# Reshaping a nanobody against 4a-hydroxytetrahydrobiopterin dehydratase

The starting design was a 117-residue nanobody modelled against 4a-hydroxytetrahydrobiopterin dehydratase from Streptacidiphilus.

Target sequence: MMREPLADAAVTQGLASAPGWSREGDSLVAAYKPGRDRVLAFYTALAALEDELNHHATVTILYGSVALRVNTHDAGDRITATDLRFAERVAALAKDLDVPNT

Starting nanobody, numbered sequentially along its chain: EVQLVESGGGLVQTGGSLRLSCTASGSNPIIYKMGWYRQVPGTQYELVAGINLFGNTKYEDSVKGRFTISRDNAKNTLYLQMNSLKPEDTGMYYCAGKTVLSEGDSWGQGTQVTVSS

Computed backbone of the complex, before any changes:
């Protein structure tokens, strides 16, 4: 099923449900600071979520921080509703794990 | 899909202790948040104690200092040690957990705790 790129207003509206996420060009971005002792366990939970959603971000791990960037390859590397749902689910996971944004 | 089964409920006198267990089975997902809820018949469910993947805990005010939540990841088991039990602790106790496989909680069947005076 082809995913449709979202209009700018729809992205802005959808971000209200994904606290800690913002738009950067044609991607949604967020960064988290689980801390060095927790970063591997946090990424393991995040990776399991990515696989369940069949939607994967660019993930950068630097010491105790995790940065995410996501869009939809099949939609010409643009932002779709799938990206907003992903951001919402990651935000909920981080909240449940008490992992703050950077 | 995760299945949760509680055990360890029963009848105990005021001042006594019980240890509840909740064992998770089914698909082997990461359960990143778990908790114990209780219900007195005819009332809403209330969170008694919760624990996340990192071991961060929270407790209802009325049980702080008396109840201890813990988990054994090797056994996929959640525990609630209940000490200094009071009649107002009487109720049905449910284990609930969140995995990445679904947006909602998975719940057990419940185990009855009855504290006599």
């Amino acid at each position: 099923m082809m995913r449709e790129p979202l209009a700018d207003a729809a992205v802005t509206q959808g971000l209200a449900s994904a606290p800690g996420w913002s738009r950067e060009g044609d991607s949604l971005v967020a960064a988290y600071k689980p801390g060095r002792d927790r970063v591997l366990a946090f990424y393991t939970a995040l990776a399991a979520l990515e696989d369940e959603l069949n939607h994967h971000a660019t993930v950068t791990i630097l010491y105790g921080s995790v940065a995410l960037r996501v869009n939809t390859h099949d939609a010409g590397d643009r932002i779709t509703a799938t990206d907003l749902r992903f951001a919402e689910r990651v935000a909920a996971l981080a909240k449940d794990l008490d992992v703050p944004n950077t | 899909e995760v299945q949760l089964v509680e055990s360890g409920g029963g009848l105990v006198q005021t001042g006594g202790s019980l240890r509840l267990s909740c064992t998770a089975s089914g698909s082997n997902p990461i359960i990143y948040k778990m908790g114990w809820y209780r219900q007195v018949p005819g009332t809403q469910y209330e969170l008694v104690a919760g624990i996340n993947l990192f071991g961060n805990t929270k407790y209802e005010d009325s049980v702080k200092g008396r109840f201890t939540i813990s988990r054994d990841n090797a056994k996929n088991t959640l525990y609630l040690q209940m000490n200094s039990l009071k009649p107002e602790d009487t109720g049905m106790y449910y284990c609930a957990g969140k995995t990445v496989l679904s947006e909602g909680d998975s719940w057990g069947q419940g185990t009855q705790v009855t504290v006599s005076s």

All structures and binding effects here were inferred by computation, not observed in experiments.

The nanobody sat on a largely helical surface. Its Ile30, Tyr32, Leu53 and Phe54, from CDR1 and CDR2, covered a mostly hydrophobic patch around target Leu97, while CDR3 reached target Ala48, Leu49, Glu52 and Arg89. Binder Lys33 and Lys98 both formed salt bridges with target Asp96.

Each mutant was compared with the parent sequence, meaning the best design up to that point.

## 1. I30L+N56Y

Binder Ile30 in CDR1 rested on target Thr44, and binder Asn56 in CDR2 hydrogen-bonded to target Asp98. According to the prediction, the I30L+N56Y mutant bound worse than the parent sequence. It could not be placed reliably on the target. Tyrosine may have been too bulky to replace asparagine, but the two swaps could not be separated.

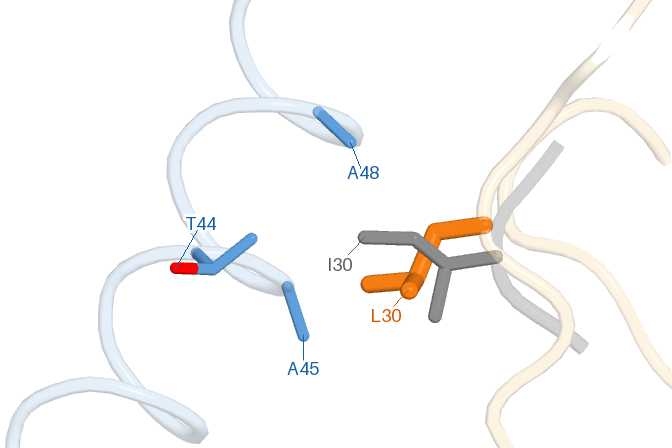
I30L beside target Thr44, Ala45 and Ala48, with the old side chain gray, the new one orange and target residues blue. Each close-up shows one of several predicted models, with close polar atoms joined by dashes; the text counts only contacts that most of the models share.

## 2. F54Y+V100A

In CDR2, binder Phe54 lay against target Arg38, Phe42, Leu97 and Val99. In CDR3, binder Val100 touched target Ala48 and Leu49, its backbone hydrogen-bonding to target Arg89. These swaps produced much weaker predicted binding, with no dependable pose. A hydroxyl added to a greasy site and a shortened hydrophobic side chain were both plausible causes.

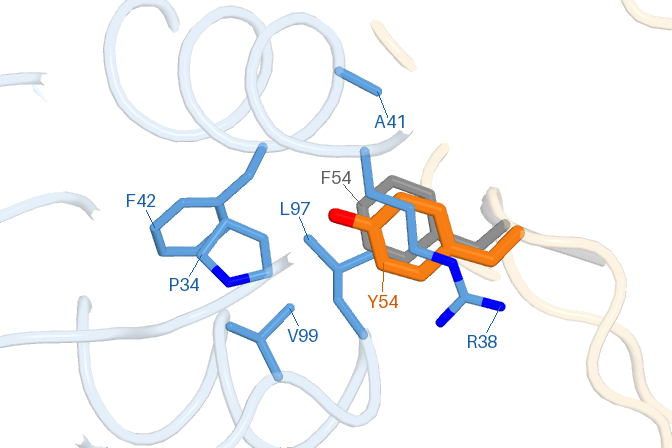
F54Y among target Arg38, Phe42, Leu97 and Val99.

## 3. I30V+N52D

Binder Ile30 touched target Thr44. Binder Asn52 in CDR2 leaned on target Leu97 and hydrogen-bonded to target Asp98 and the backbone of Asp96 and Leu97. Carrying I30V+N52D, the modelled complex appeared about as stable as the parent's, and the swaps were not kept.

Val30 reached target Thr44, Ala45 and Ala48, whereas Asp52, which lacks asparagine's hydrogen-bond donor, held no lasting contact. Elsewhere, binder Tyr32 and Lys33 gained hydrogen bonds to target Asp96, while binder Asn56 and Glu103 lost contacts. Gains and losses may have cancelled.

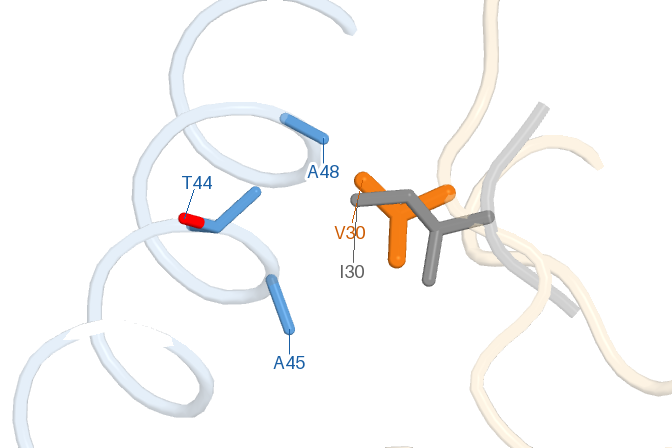
I30V beside target Thr44, Ala45 and Ala48.

## 4. F54K+E103D

Binder Phe54 occupied the hydrophobic patch, and binder Glu103 in CDR3 formed salt bridges with target Arg85 and Arg89. Against the parent sequence, predicted binding was far weaker. No trustworthy pose emerged. Lysine would have brought a positive charge near target Arg38, and the shorter aspartate may have struggled to reach Glu103's partners.

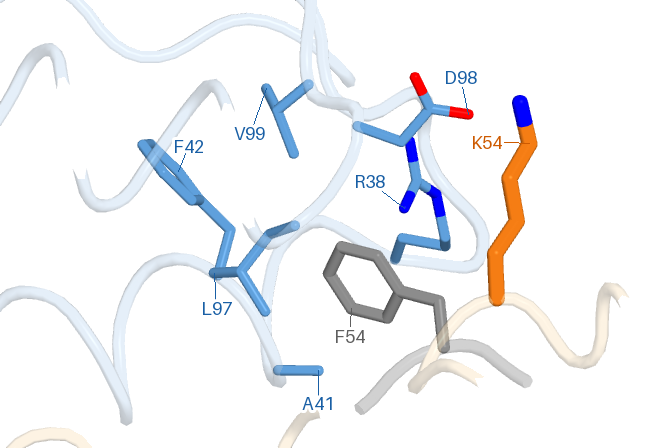
F54K near target Arg38, Phe42, Leu97 and Val99.

## 5. Y32F+F54D

Binder Tyr32 in CDR1 covered target Leu93, Asp96 and Leu97, the last of which binder Phe54 also touched. The computed verdict was greatly reduced binding, and the mutant's position was uncertain. Burying aspartate against hydrophobic residues seemed costlier than removing tyrosine's hydroxyl, though neither swap was tested alone.

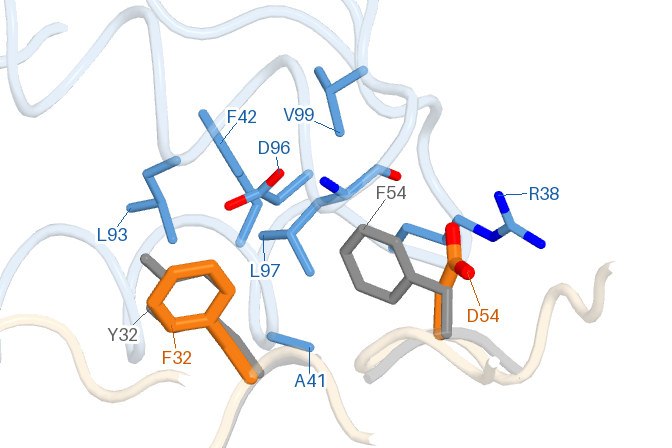
Y32F+F54D laid onto the earlier design's pose, near target Arg38, Phe42, Leu93, Asp96 and Leu97.

## 6. F54P

This swap changed only binder Phe54, the ring lying between target Arg38, Phe42, Leu97 and Val99. The mutant was predicted to bind worse than the parent sequence, and it found no convincing pose. Proline is nonpolar, but it probably reached too little of the patch and may have distorted CDR2.

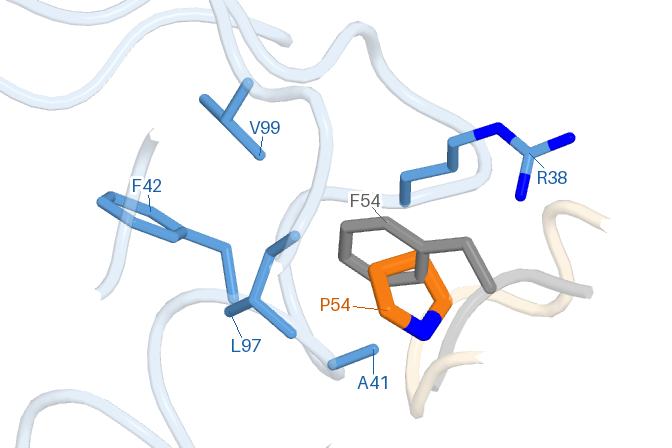
F54P near target Arg38, Phe42, Leu97 and Val99.

## 7. N56K+E103Q

Binder Asn56 hydrogen-bonded to target Asp98, and binder Glu103 paired with target Arg85 and Arg89. Together, the swaps produced weaker predicted binding and left the pose unresolved. Lysine could in principle have paired with the aspartate, but neutral glutamine could not form salt bridges, which may have outweighed any gain.

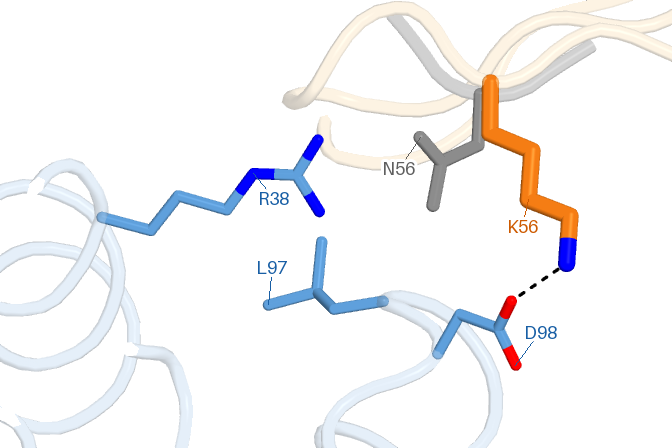
N56K near target Arg38, Leu97 and Asp98.

## 8. L53W+F54W

Binder Leu53 and Phe54, neighbors in CDR2, both pressed against target Leu97. Carrying two tryptophans there, the modelled complex appeared less stable than the parent's. No reliable pose was found. Hydrophobic character alone was apparently not enough, perhaps because two large rings crowded the site.

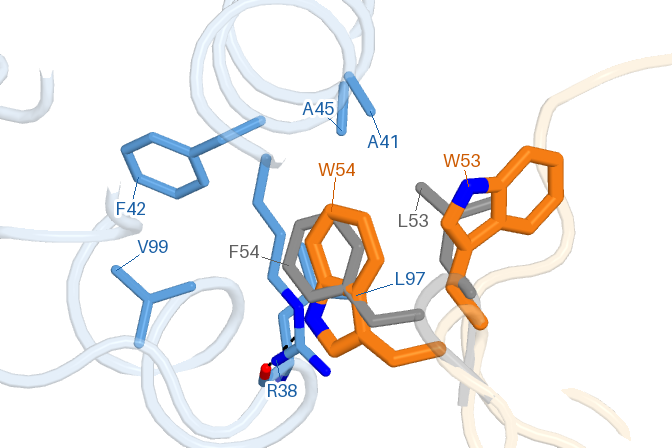
L53W+F54W near target Arg38, Ala41, Phe42, Ala45 and Leu97.

## 9. L53W+F54Y

The same two binder residues, which shared target Leu97, now became tryptophan and tyrosine. Relative to the parent sequence, predicted binding was far weaker, again without a settled pose. Both mutants containing Tyr54 fared very poorly, hinting that its hydroxyl was unwelcome, although each carried a second swap.

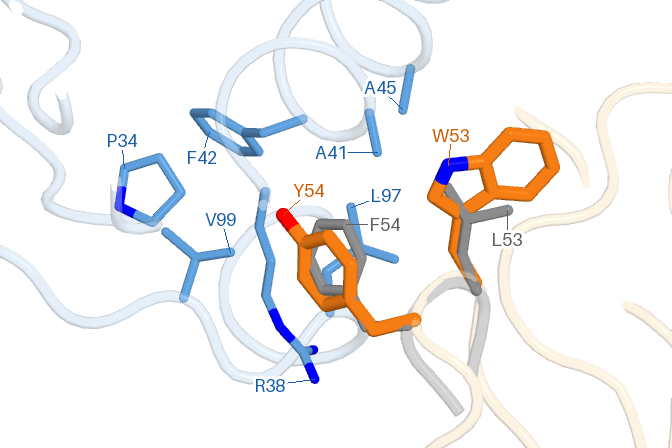
L53W+F54Y near target Arg38, Ala41, Phe42, Ala45 and Leu97.

## 10. L101F

Binder Leu101 in CDR3 lay against target Glu52. The computed verdict on L101F was essentially unchanged binding, so the parent sequence stayed. Phe101 touched the same glutamate, while binder Glu103 lost its salt bridge to target Arg89. A larger ring seemingly had little to gain from this charged neighbor.

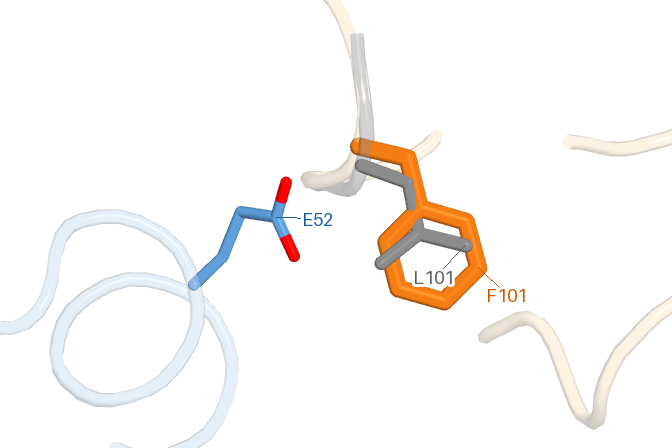
L101F beside target Glu52.

## 11. F54L+L101A

Binder Phe54 spanned target Arg38, Phe42, Leu97 and Val99, and binder Leu101 touched target Glu52. According to the prediction, this mutant bound far better, and it became the parent sequence.

Leu54 nestled against target Arg38, Ala41 and Leu97, while Ala101 only grazed Glu52. Binder Tyr32 gained a hydrogen bond to target Asp96, and binder Asn56 lost its bond to target Asp98. Leucine may have fitted the patch better than a rigid ring, or alanine may have eased CDR3's approach; the credit could not be divided.

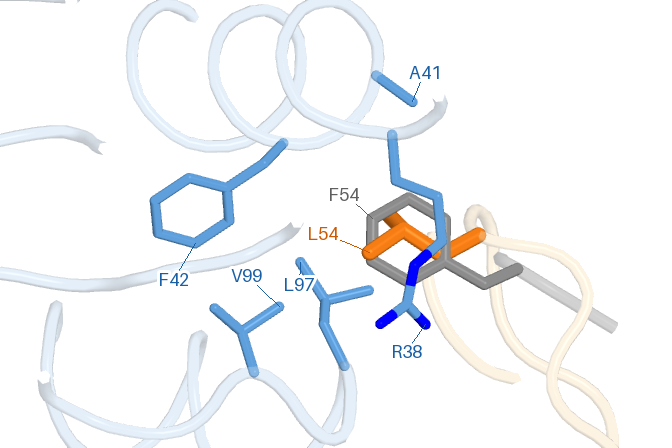
F54L among target Arg38, Ala41, Phe42, Leu97 and Val99.

## 12. I30L+G104A

Binder Ile30 touched target Thr44, whereas binder Gly104 in CDR3 had no persistent target contact. The pair produced tighter predicted binding, and both swaps were carried forward.

Leu30 extended across target Thr44, Ala45 and Ala48, small residues that leave room for a hydrophobic side chain. Ala104 made no steady contact but might have stiffened its loop. I30L had also appeared in the unsuccessful first mutant, suggesting that N56Y or the earlier background was responsible there.

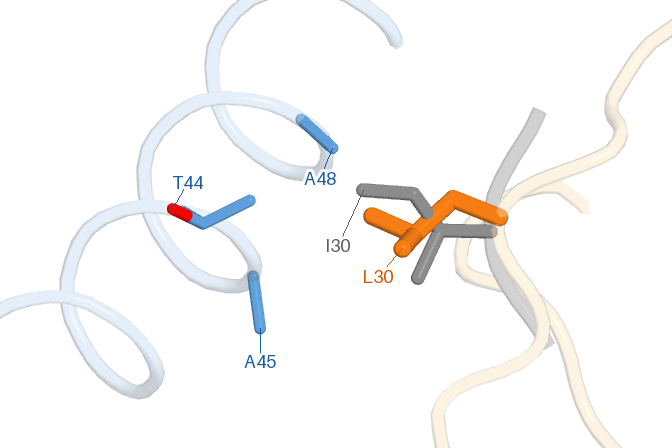
I30L against target Thr44, Ala45 and Ala48.

## 13. L30T

Binder Leu30 now lay across target Thr44, Ala45 and Ala48. Carrying L30T, the modelled complex appeared less stable than the parent's. Thr30 kept no steady hold on the target. Since the similarly sized valine had reached these residues earlier, threonine's polarity was a likelier problem than its length alone.

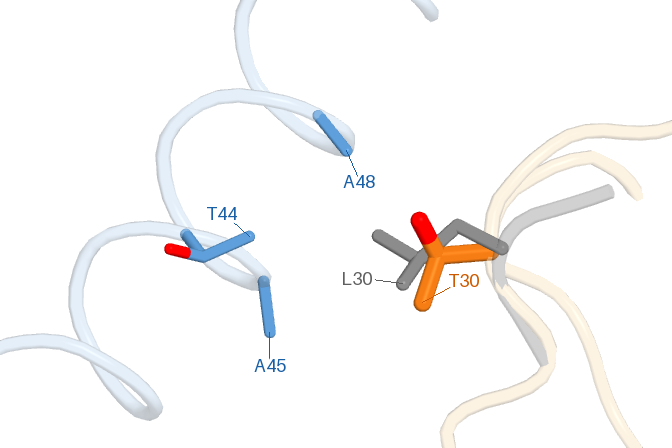
L30T near target Thr44, Ala45 and Ala48.

## 14. Y32I

Binder Tyr32 rested on target Leu93, Asp96 and Leu97 and hydrogen-bonded to Asp96. Compared with the parent sequence, Y32I gave stronger predicted binding and was kept.

Ile32 retained both target leucines but gave up Asp96, and binder Ala101 settled against target Glu52. The tyrosine's hydrogen bond was evidently dispensable, and a compact aliphatic side chain probably suited the two leucines better.

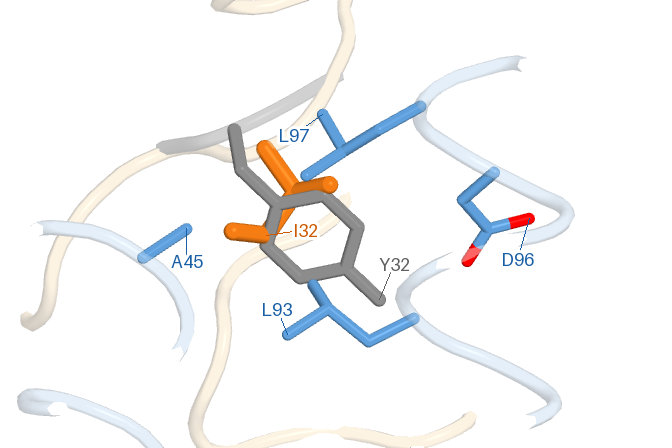
Y32I near target Ala45, Leu93, Asp96 and Leu97.

## 15. L54E+A101Y

By now, binder Leu54 touched target Arg38, Ala41, Phe42 and Leu97, with a backbone hydrogen bond to Arg38. Binder Ala101 met target Glu52. The computed verdict was sharply reduced binding, with no credible pose. Despite the nearby arginine, glutamate probably suited this hydrophobic site poorly, like the other charged residues tried there. Tyr101 may also have contributed.

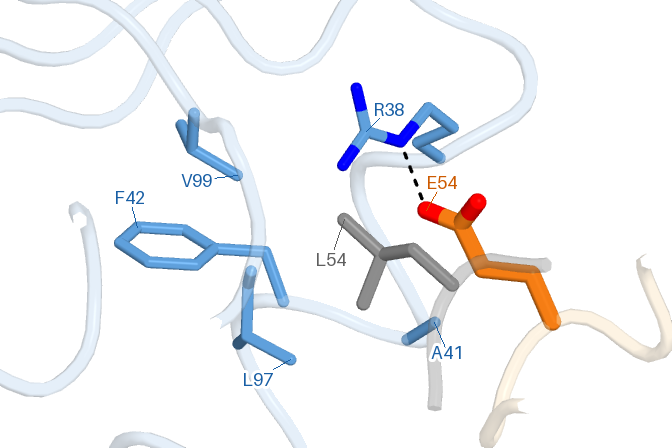
L54E near target Arg38, Ala41, Phe42 and Leu97.

## 16. N52W

Binder Asn52 hydrogen-bonded to target Asp98 and to the backbone of target Asp96 and Leu97. The N52W mutant was predicted to bind far worse than the parent sequence and could not be positioned with confidence. Because the earlier Asp52 mutant had lost these bonds without an overall penalty, tryptophan's bulk was the likelier cause.

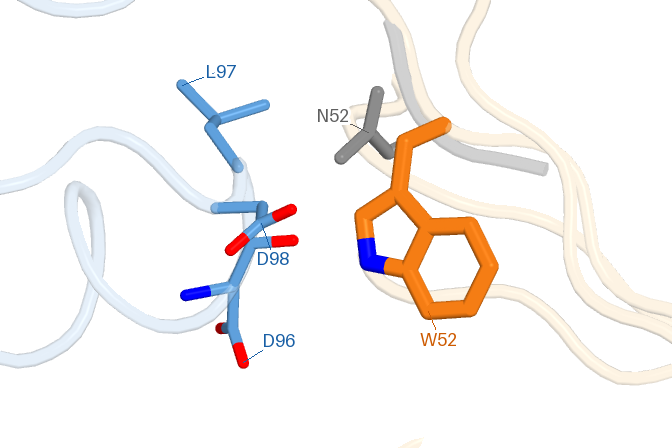
N52W near target Asp96, Leu97 and Asp98.

## 17. L54F+V100L

Binder Leu54 sat against target Arg38, Ala41, Phe42 and Leu97, and binder Val100 against target Ala48 and Leu49. Enlarging both produced weaker predicted binding.

Phe54 added target Val99 but lacked the backbone bond to Arg38, while Leu100 kept valine's contacts. Binder Asn52 and Asn56 lost hydrogen bonds to the target's Leu97 backbone, and binder Ala101 left target Glu52. Other contacts formed, including a salt bridge from binder Glu103 to target Arg89, but the extra bulk may have shifted the loops unfavorably.

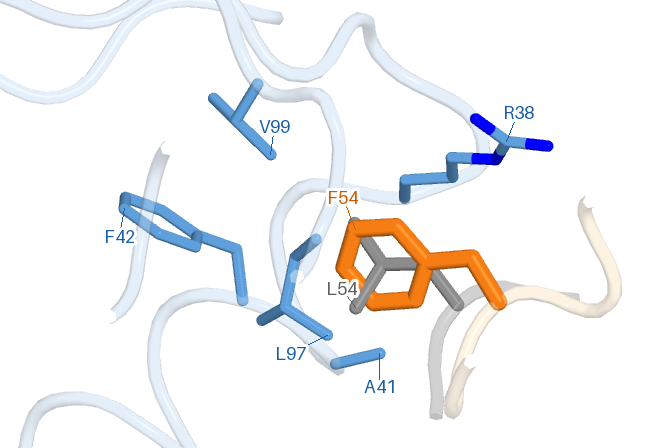
L54F among target Arg38, Ala41, Phe42, Leu97 and Val99.

## The final design and what the target wants

The best design was mutant 14, carrying I30L+Y32I+F54L+L101A+G104A. It had a confidently modelled interface and far better predicted binding than the start.

Final sequence: EVQLVESGGGLVQTGGSLRLSCTASGSNPLIIKMGWYRQVPGTQYELVAGINLLGNTKYEDSVKGRFTISRDNAKNTLYLQMNSLKPEDTGMYYCAGKTVASEADSWGQGTQVTVSS

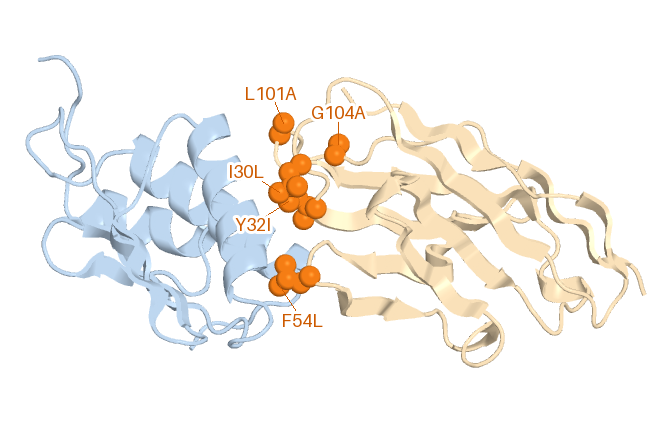
The final complex, with the target pale blue, the binder pale orange and side chains that differ from the start as orange spheres.

The predictions favored medium-sized aliphatic side chains on the hydrophobic patch: binder Leu54 against target Arg38, Ala41, Phe42 and Leu97, binder Ile32 on target Leu93 and Leu97, and binder Leu30, which in the final model rested on target Ala45. In CDR3, they favored keeping Val100 over target Ala48 and Leu49, with alanine sufficient at binder position 101.

Polar contacts surrounded this core. Binder Asn52 and Asn56 hydrogen-bonded to the target backbone at Leu97, and binder Glu103 lay against target Arg89. Binder Lys33 and Lys98 paired with target Asp96, and binder Lys58 with target Asp98, although these lysines were never varied.

On the binder, the predictions argued against proline at 54, threonine at 30 and tryptophan at 52. Paired swaps also cautioned, less directly, against charge or larger rings at 54, tryptophan at 53, and replacing Asn56 or Glu103. Overall, the models preferred a snug hydrophobic fit to added bulk.